Client: How does a nanobody grip a helical surface where acidic side chains sit beside greasy ones? My target is component IIA of a Carnobacterium PTS lactose/diacetylchitobiose/beta-glucoside porter.

Target sequence: MRDERTLNLTEQALKIILHAGDGKLLTTEALKHLENGESMQAEKKLDQAQESLRIARGTQMDVIQMETNGQKVPHLHLFAHAQDILMTATSEWTMATHIAVLVNKEDT

Starting nanobody: QVQLVESGGGLVQAEGSLRLSCLVSGDTSGVANMGWYRQAPGKQREFVARIFSFGATRYADSVRGRFTISKDNSKKTLYLQMGSLQPEDTAVYYCRLRSDDEYWGQGTQVTVSS

Predicted complex (target, then binder):
Amino acid sequence: MRDERTLNLTEQALKIILHAGDGKLLTTEALKHLENGESMQAEKKLDQAQESLRIARGTQMDVIQMETNGQKVPHLHLFAHAQDILMTATSEWTMATHIAVLVNKEDT
Amino acid sequence: QVQLVESGGGLVQAEGSLRLSCLVSGDTSGVANMGWYRQAPGKQREFVARIFSFGATRYADSVRGRFTISKDNSKKTLYLQMGSLQPEDTAVYYCRLRSDDEYWGQGTQVTVSS
Repeated sequence: MRDERTLNLTEQALKIILHAGDGKLLTTEALKHLENGESMQAEKKLDQAQESLRIARGTQMDVIQMETNGQKVPHLHLFAHAQDILMTATSEWTMATHIAVLVNKEDT
Repeated sequence: QVQLVESGGGLVQAEGSLRLSCLVSGDTSGVANMGWYRQAPGKQREFVARIFSFGATRYADSVRGRFTISKDNSKKTLYLQMGSLQPEDTAVYYCRLRSDDEYWGQGTQVTVSS
């Protein structure tokens, strides 16, 4: 019988992977819009990506809160992988917003 | 339909401060960036500051370090905090919202006396 804490952590890890993955995809789509000079479409994709990443971070924080409350959280390689995906997705989104600002020509 | 209403303008002495507000009403469910522009008498409207939907900001060189753009989503209000004001800042200040369409407010007068 699988441990209920391990099953719950697996579900949380998959939720992080799903939403962080969506964030990565939307960020890539935004960058493609920027390559084509489509600033408003890029901003729309970055907003959608930001929401997906917010959900993933919230899920990660739920697990961190369990540890802070003194619960033992099992070590799960899938959860570590999920956090790596979230970190890289967040970094990609952040860089994409800087690129969006740098290439924006509406002021000129 | 979106409507923008500026307020907070007025007469101020050089080196003074003002805070402009832009109240947004109507359906803004789409992605939007917002900004401030100004037009002095006999001059073309010029860019002052922009805030992107994801929160990044951009400023005209002439106001960088003196002006701060911000927004409060709960109040649906865009702000421009203007510090170290100079007579050259005298203008009508306009709020702009860009989404699928472009919207402008009616403007608020800022007059900086020496």

Consultant: It has to cover the nonpolar groups without burying charges that lack partners. The target's helices present E43 and D47 near L46, W93 and V101, and a loop adds N104, E106 and D107. Every structure and binding outcome here is computed, with nothing measured. Numbering runs sequentially along each chain, without an antibody scheme.

Client: The starting nanobody is our parent sequence, a role that passes to any candidate that beats it. Its F54, in CDR2, rests against target E43, L46, W93, T97, A100 and V101, while R96 in CDR3 forms a salt bridge with target E106. Does F54T with R96M weaken binding?

Consultant: Yes, the prediction is far weaker, with no reliable placement on the target. Threonine probably covers too little of that nonpolar patch, and methionine cannot replace a charge. Either loss could be responsible.

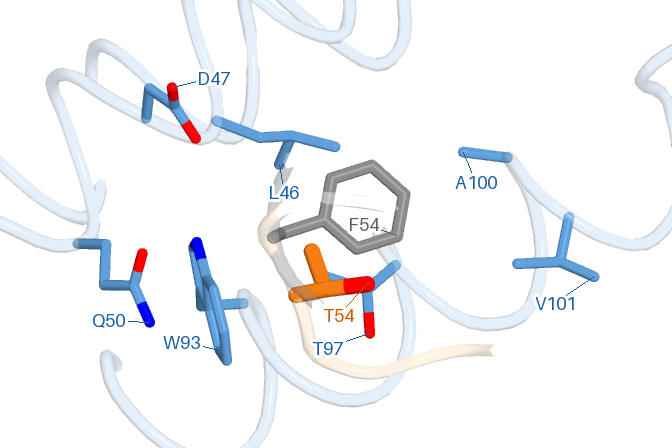
F54T on the parent pose near target L46, W93 and V101, with the old side chain gray, the new orange and target residues blue. Here and below, any dashes link polar atoms that lie close in one sampled model; only those that persist from model to model count as bonds in the text.

Client: In CDR2, S53 hydrogen-bonds to target E43 and D47, and R58 engages target D107 and the N104 backbone. True or false: the candidate with S53A and R58D binds less tightly than the parent sequence.

Consultant: True, much less tightly by prediction, and its position is uncertain. Aspartate would face the target's acidic D107, so repulsion is plausible, though the serine hydroxyl disappears too.

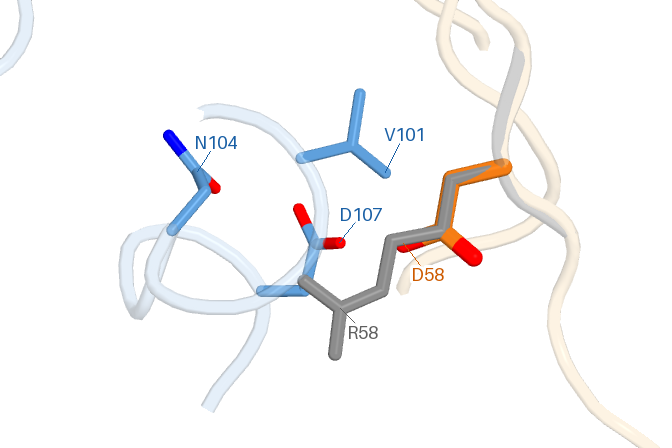
R58D on the parent pose, with target V101, N104 and D107.

Client: Next, S53N changes that hydrogen-bonding serine, and S99F changes a CDR3 residue that grazes target M40. Keep or toss?

Consultant: Either, since predicted binding is about the same, so the parent sequence stays. N53 leans against target D47, and F99 still only grazes M40. Binder R50 gains a salt bridge to target E43 while binder N33 loses its hydrogen bond there, so the shifts may cancel.

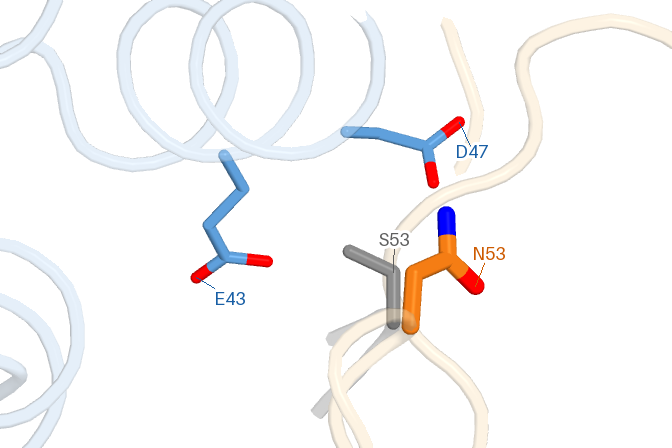
S53N beside target E43 and D47.

Client: A32 in CDR1 has no lasting target contact, and R58 holds target N104 and D107. Do A32L and R58K make the binder stickier?

Consultant: Yes, stickier in the model, and this becomes the parent sequence. L32 reaches target M40 and K44. K58 preserves the D107 salt bridge and N104 backbone bond, and also lies against target V101. Added nonpolar contact with the charge retained is a likely reason, but the credit cannot be divided.

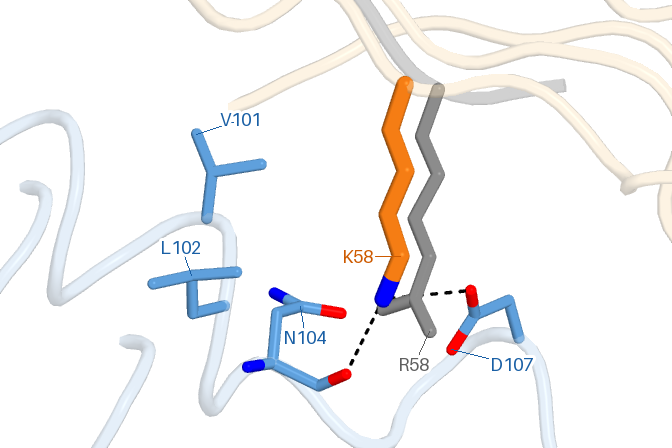
R58K among target V101, N104 and D107.

Client: N33 in CDR1 now hydrogen-bonds to target E43 and E106, and F52 in CDR2 touches target E43, V101 and N104. Do N33H and F52V weaken binding?

Consultant: Yes, the computed drop is large, and no dependable pose emerges. Valine may leave a gap where the ring sat, and histidine may not match asparagine's hydrogen-bond geometry.

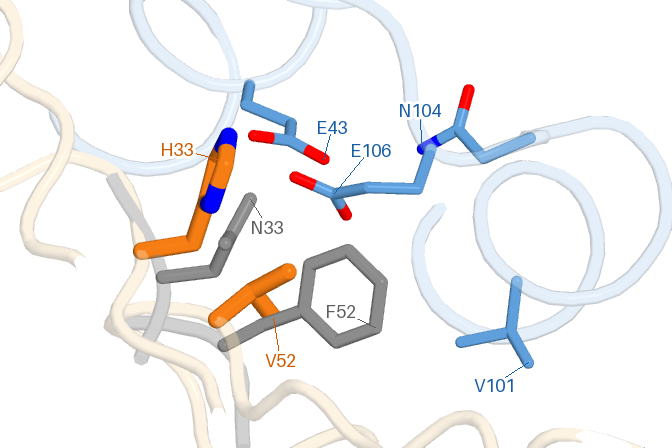
F52V and N33H with target E43, V101, N104 and E106.

Client: L32 sits against target M40 and K44, next to that same N33. True or false: L32Y with N33K binds less tightly.

Consultant: True, predicted binding falls. Y32 touches target M40 and E43, but K33 only brushes E43 and N104, and binder R96 loses its bridge to target E106. A positive charge apparently does not guarantee a partner, even among acids, though the tyrosine may share the blame.

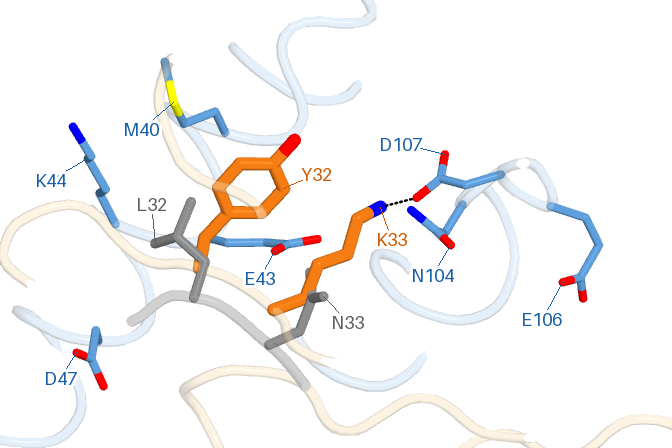
L32Y and N33K near target M40, E43, K44 and E106.

Client: L32W replaces the leucine on target M40 and K44. R98I replaces a CDR3 arginine that touches target M40 and pairs with E106. Keep or toss?

Consultant: Toss; modelled binding worsens. W32 finds no stable contact, and I98 hardly reaches M40 or E106. Both positions lose their hold, which probably explains the decline.

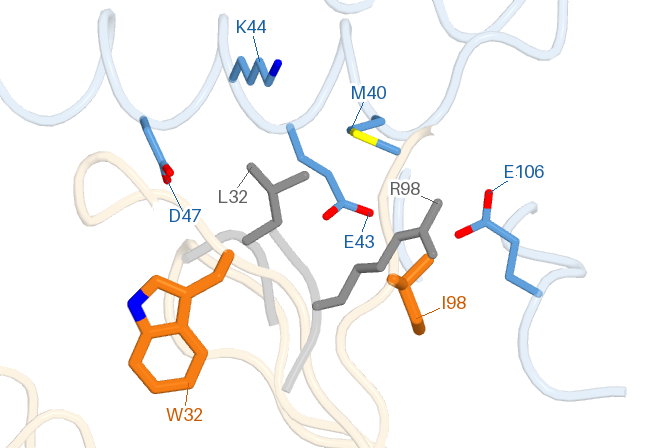
L32W and R98I near target M40, K44 and E106.

Client: Does F52Y alone, at the ring touching target E43, V101 and N104, make the binder stickier?

Consultant: Yes, it is predicted to, and Y52 joins the parent sequence. The ring stays against E43 and V101 and the residue now hydrogen-bonds to N104, while binder K58 gives up its bond to that residue's backbone. The added hydroxyl seems to suit this boundary between nonpolar and polar surface.

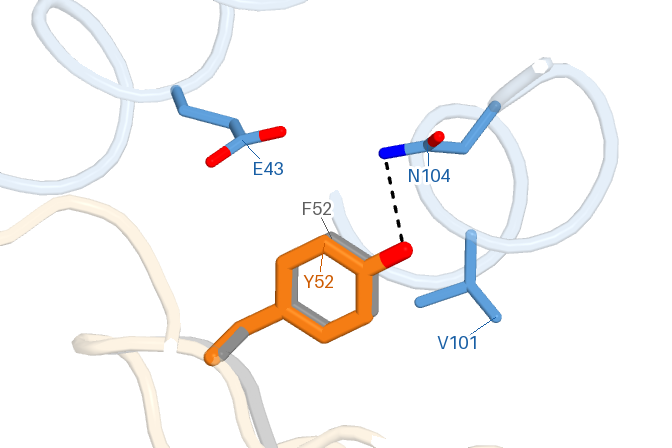
F52Y with target E43, V101 and N104.

Client: R50 in CDR2 forms salt bridges with target E106 and D107, and F54 covers target E43, L46, W93 and T97. Do R50H and F54L weaken binding?

Consultant: Yes, sharply in the prediction, leaving no trustworthy pose. Histidine is shorter and mostly neutral, and leucine lacks a broad flat face. Either could matter.

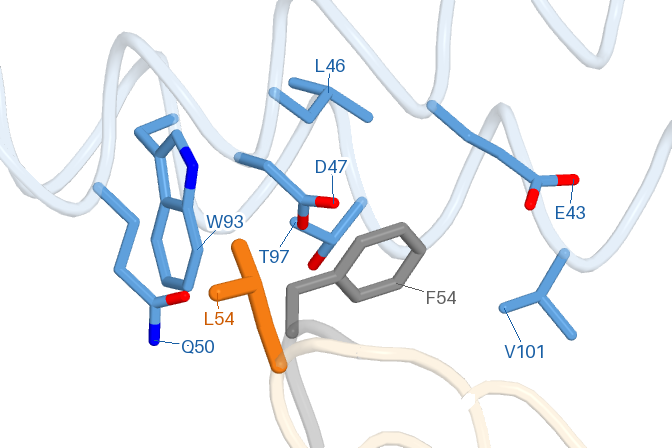
F54L on the parent pose, near target L46, W93 and T97.

Client: S53 now hydrogen-bonds to target D47, and S99 still skims target M40. True or false: S53G with S99R binds less tightly.

Consultant: False; computed binding is roughly equal, and neither is carried forward. G53 is only lightly in touch with target D47 and Q50, and R99 with M40. The backbone of binder F54 picks up a hydrogen bond to D47, perhaps compensating for the serine.

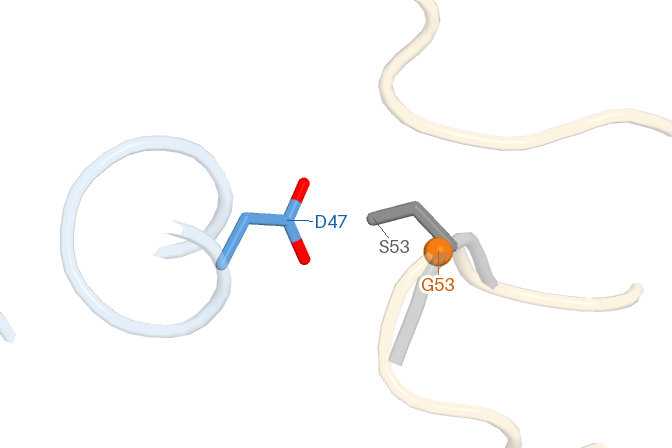
S53G beside target D47.

Client: S53A also removes that bond to target D47, and E102L changes a CDR3 residue with no regular target contact. Keep or toss?

Consultant: Keep; predicted binding improves, and both enter the parent sequence. The contacts do not explain it: A53 only grazes target D47 and Q50, L102 stays off the interface, and binder R50 loses its salt bridges. Removing a negative charge might help against an acidic site. The result also points toward R58D as the trouble in the earlier S53A pairing.

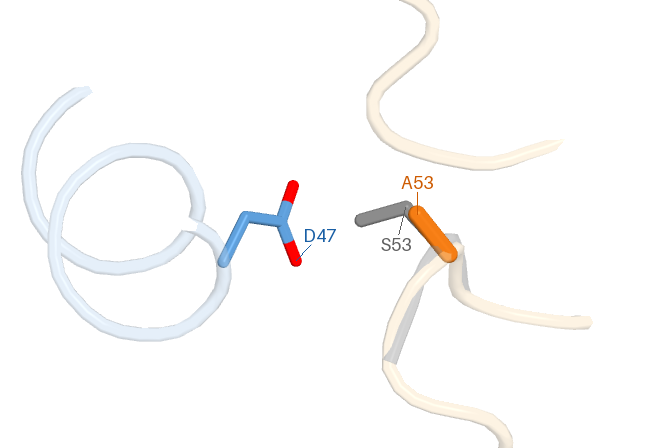
S53A beside target D47.

Client: Does N33Y, replacing the hydrogen-bond partner of target E43 and E106, make the binder stickier?

Consultant: No, far less sticky by prediction, without a convincing pose. This replacement stands alone, and with the histidine and lysine candidates it suggests that the position needs a compact polar side chain.

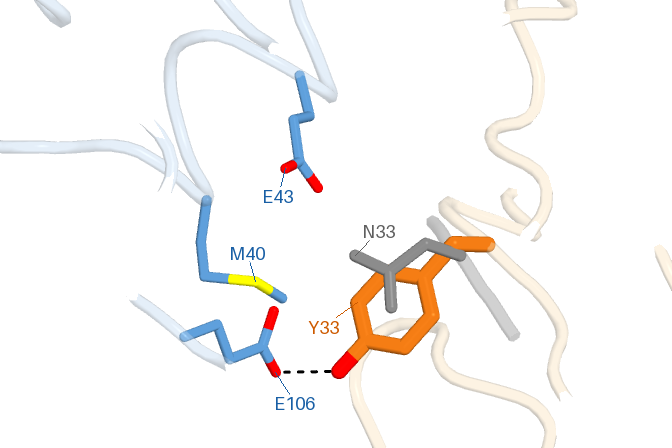
N33Y with target M40, E43 and E106.

Client: Y52 lies on target E43 and V101 and bonds to N104. Does Y52L weaken binding?

Consultant: Yes, greatly in the model, and the binder's placement becomes unclear. Leucine lacks both ring and hydroxyl. Phenylalanine supported a pose here, so the ring is probably the greater loss.

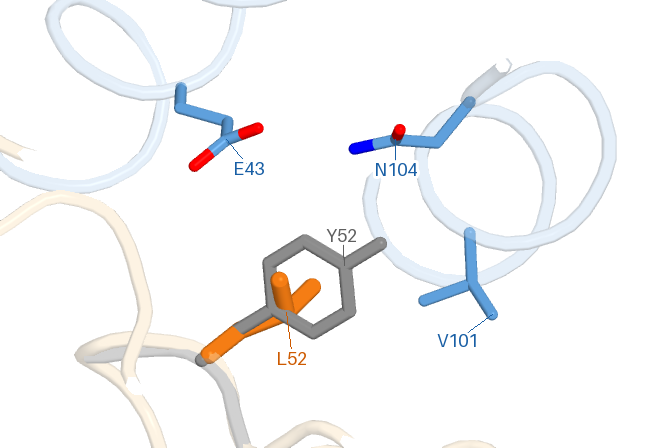
Y52L on the parent pose, with target E43, V101 and N104.

Client: L32 now contacts target M40, E43 and K44. True or false: L32F binds less tightly.

Consultant: True, and the predicted loss is large. F32 still touches M40 and K44, though not E43, and binder R50 regains its bridge to target D107, so contacts hardly account for such a drop. Every aromatic tried here appears in a poorer candidate, suggesting a shape mismatch.

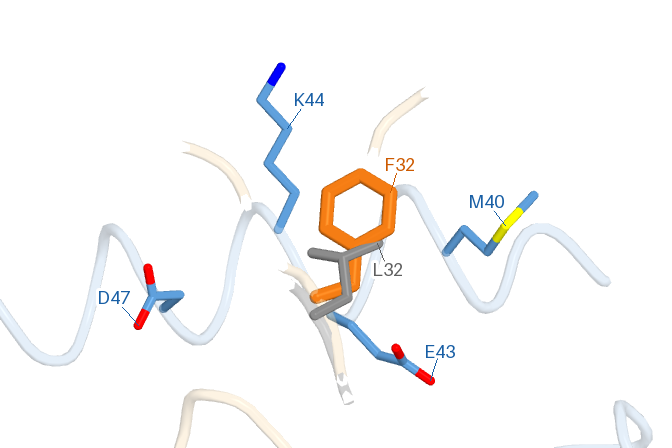
L32F near target M40, E43 and K44.

Client: T57 in CDR2 just brushes target V101, while R98 holds target M40 and E106. T57L with R98P: keep or toss?

Consultant: Toss; computed binding is far worse, with no settled pose. Proline removes the salt bridge and may distort CDR3, although the leucine's effect cannot be separated.

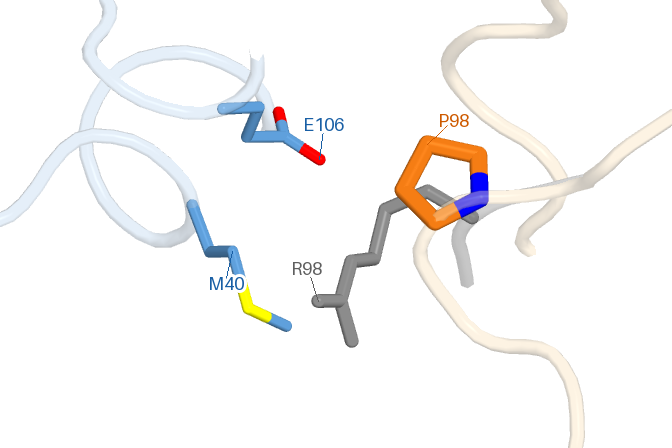
R98P on the parent pose, with target M40 and E106.

Client: L32 covers target M40, E43 and K44, and F54 the patch around target W93. Do L32A and F54N make the binder stickier?

Consultant: No, it is expected to be much less sticky, and its pose is unresolved. The starting nanobody docks with A32, so I suspect mainly the polar asparagine facing a greasy patch.

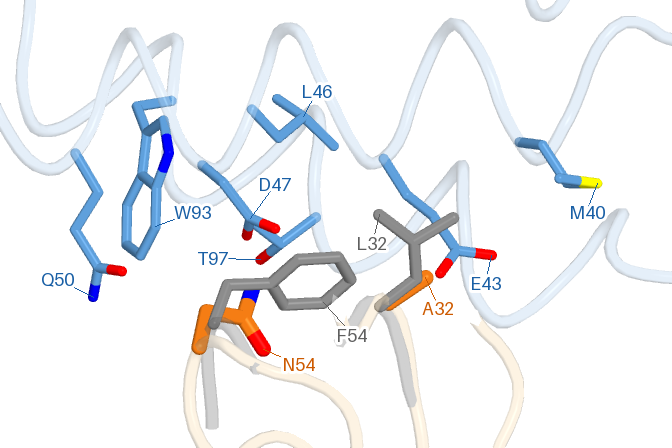
F54N and L32A on the parent pose, near target M40, L46 and W93.

Client: R98 pairs with target E106 and touches M40, which S99 grazes. Do R98E and S99T weaken binding?

Consultant: Yes, by a wide predicted margin, and the binder docks differently. E98 now lies against the target's R54, with T99 just reaching the target's R57. Repulsion from target E106 plausibly disfavors the original arrangement.

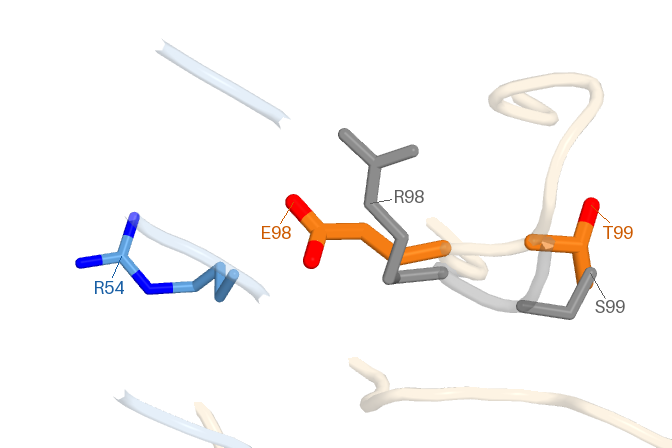
R98E and S99T near target R54, with the earlier binder laid onto the new pose.

Client: Which design comes out best overall?

Consultant: The one carrying A32L, F52Y, S53A, R58K and E102L. It is predicted to bind far better than the start, with moderate confidence in its interface.

Final nanobody: QVQLVESGGGLVQAEGSLRLSCLVSGDTSGVLNMGWYRQAPGKQREFVARIYAFGATKYADSVRGRFTISKDNSKKTLYLQMGSLQPEDTAVYYCRLRSDDLYWGQGTQVTVSS

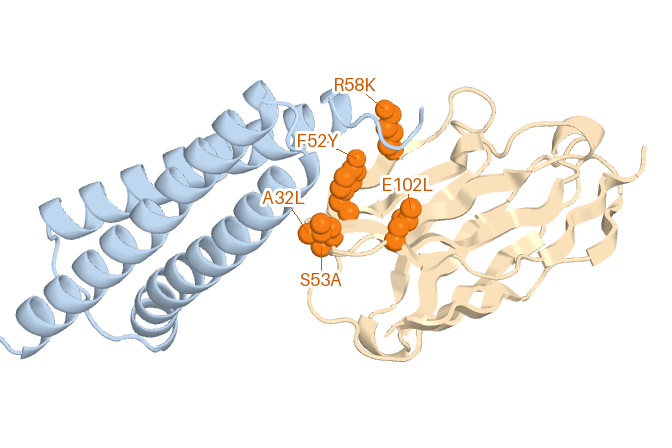
The final complex, with the target pale blue, the binder pale orange and side chains that differ from the start as orange spheres.

Client: So what does this target want from a binder?

Consultant: The predictions favor aromatic CDR2 residues on its nonpolar surface: F54 over target L46, W93, T97 and V101, and Y52 touching target V101 while bonding to N104. In CDR1, they favor leucine at 32 against target M40 and K44, and asparagine at 33 between target E43 and E106.

Positive side chains suit the acidic loop, with binder K58 meeting target D107 and binder R96 and R98 meeting target E106. Framework Y37 and F47 support that edge, and binder D100 pairs with target K44. Binder positions 53 and 99 look tolerant.

The predictions argue against losing the rings at binder 52 or 54, putting a ring at 32, enlarging 33, or placing acids at 58 or 98. The evidence is firmest for 32, 33 and 52, where replacements appear alone.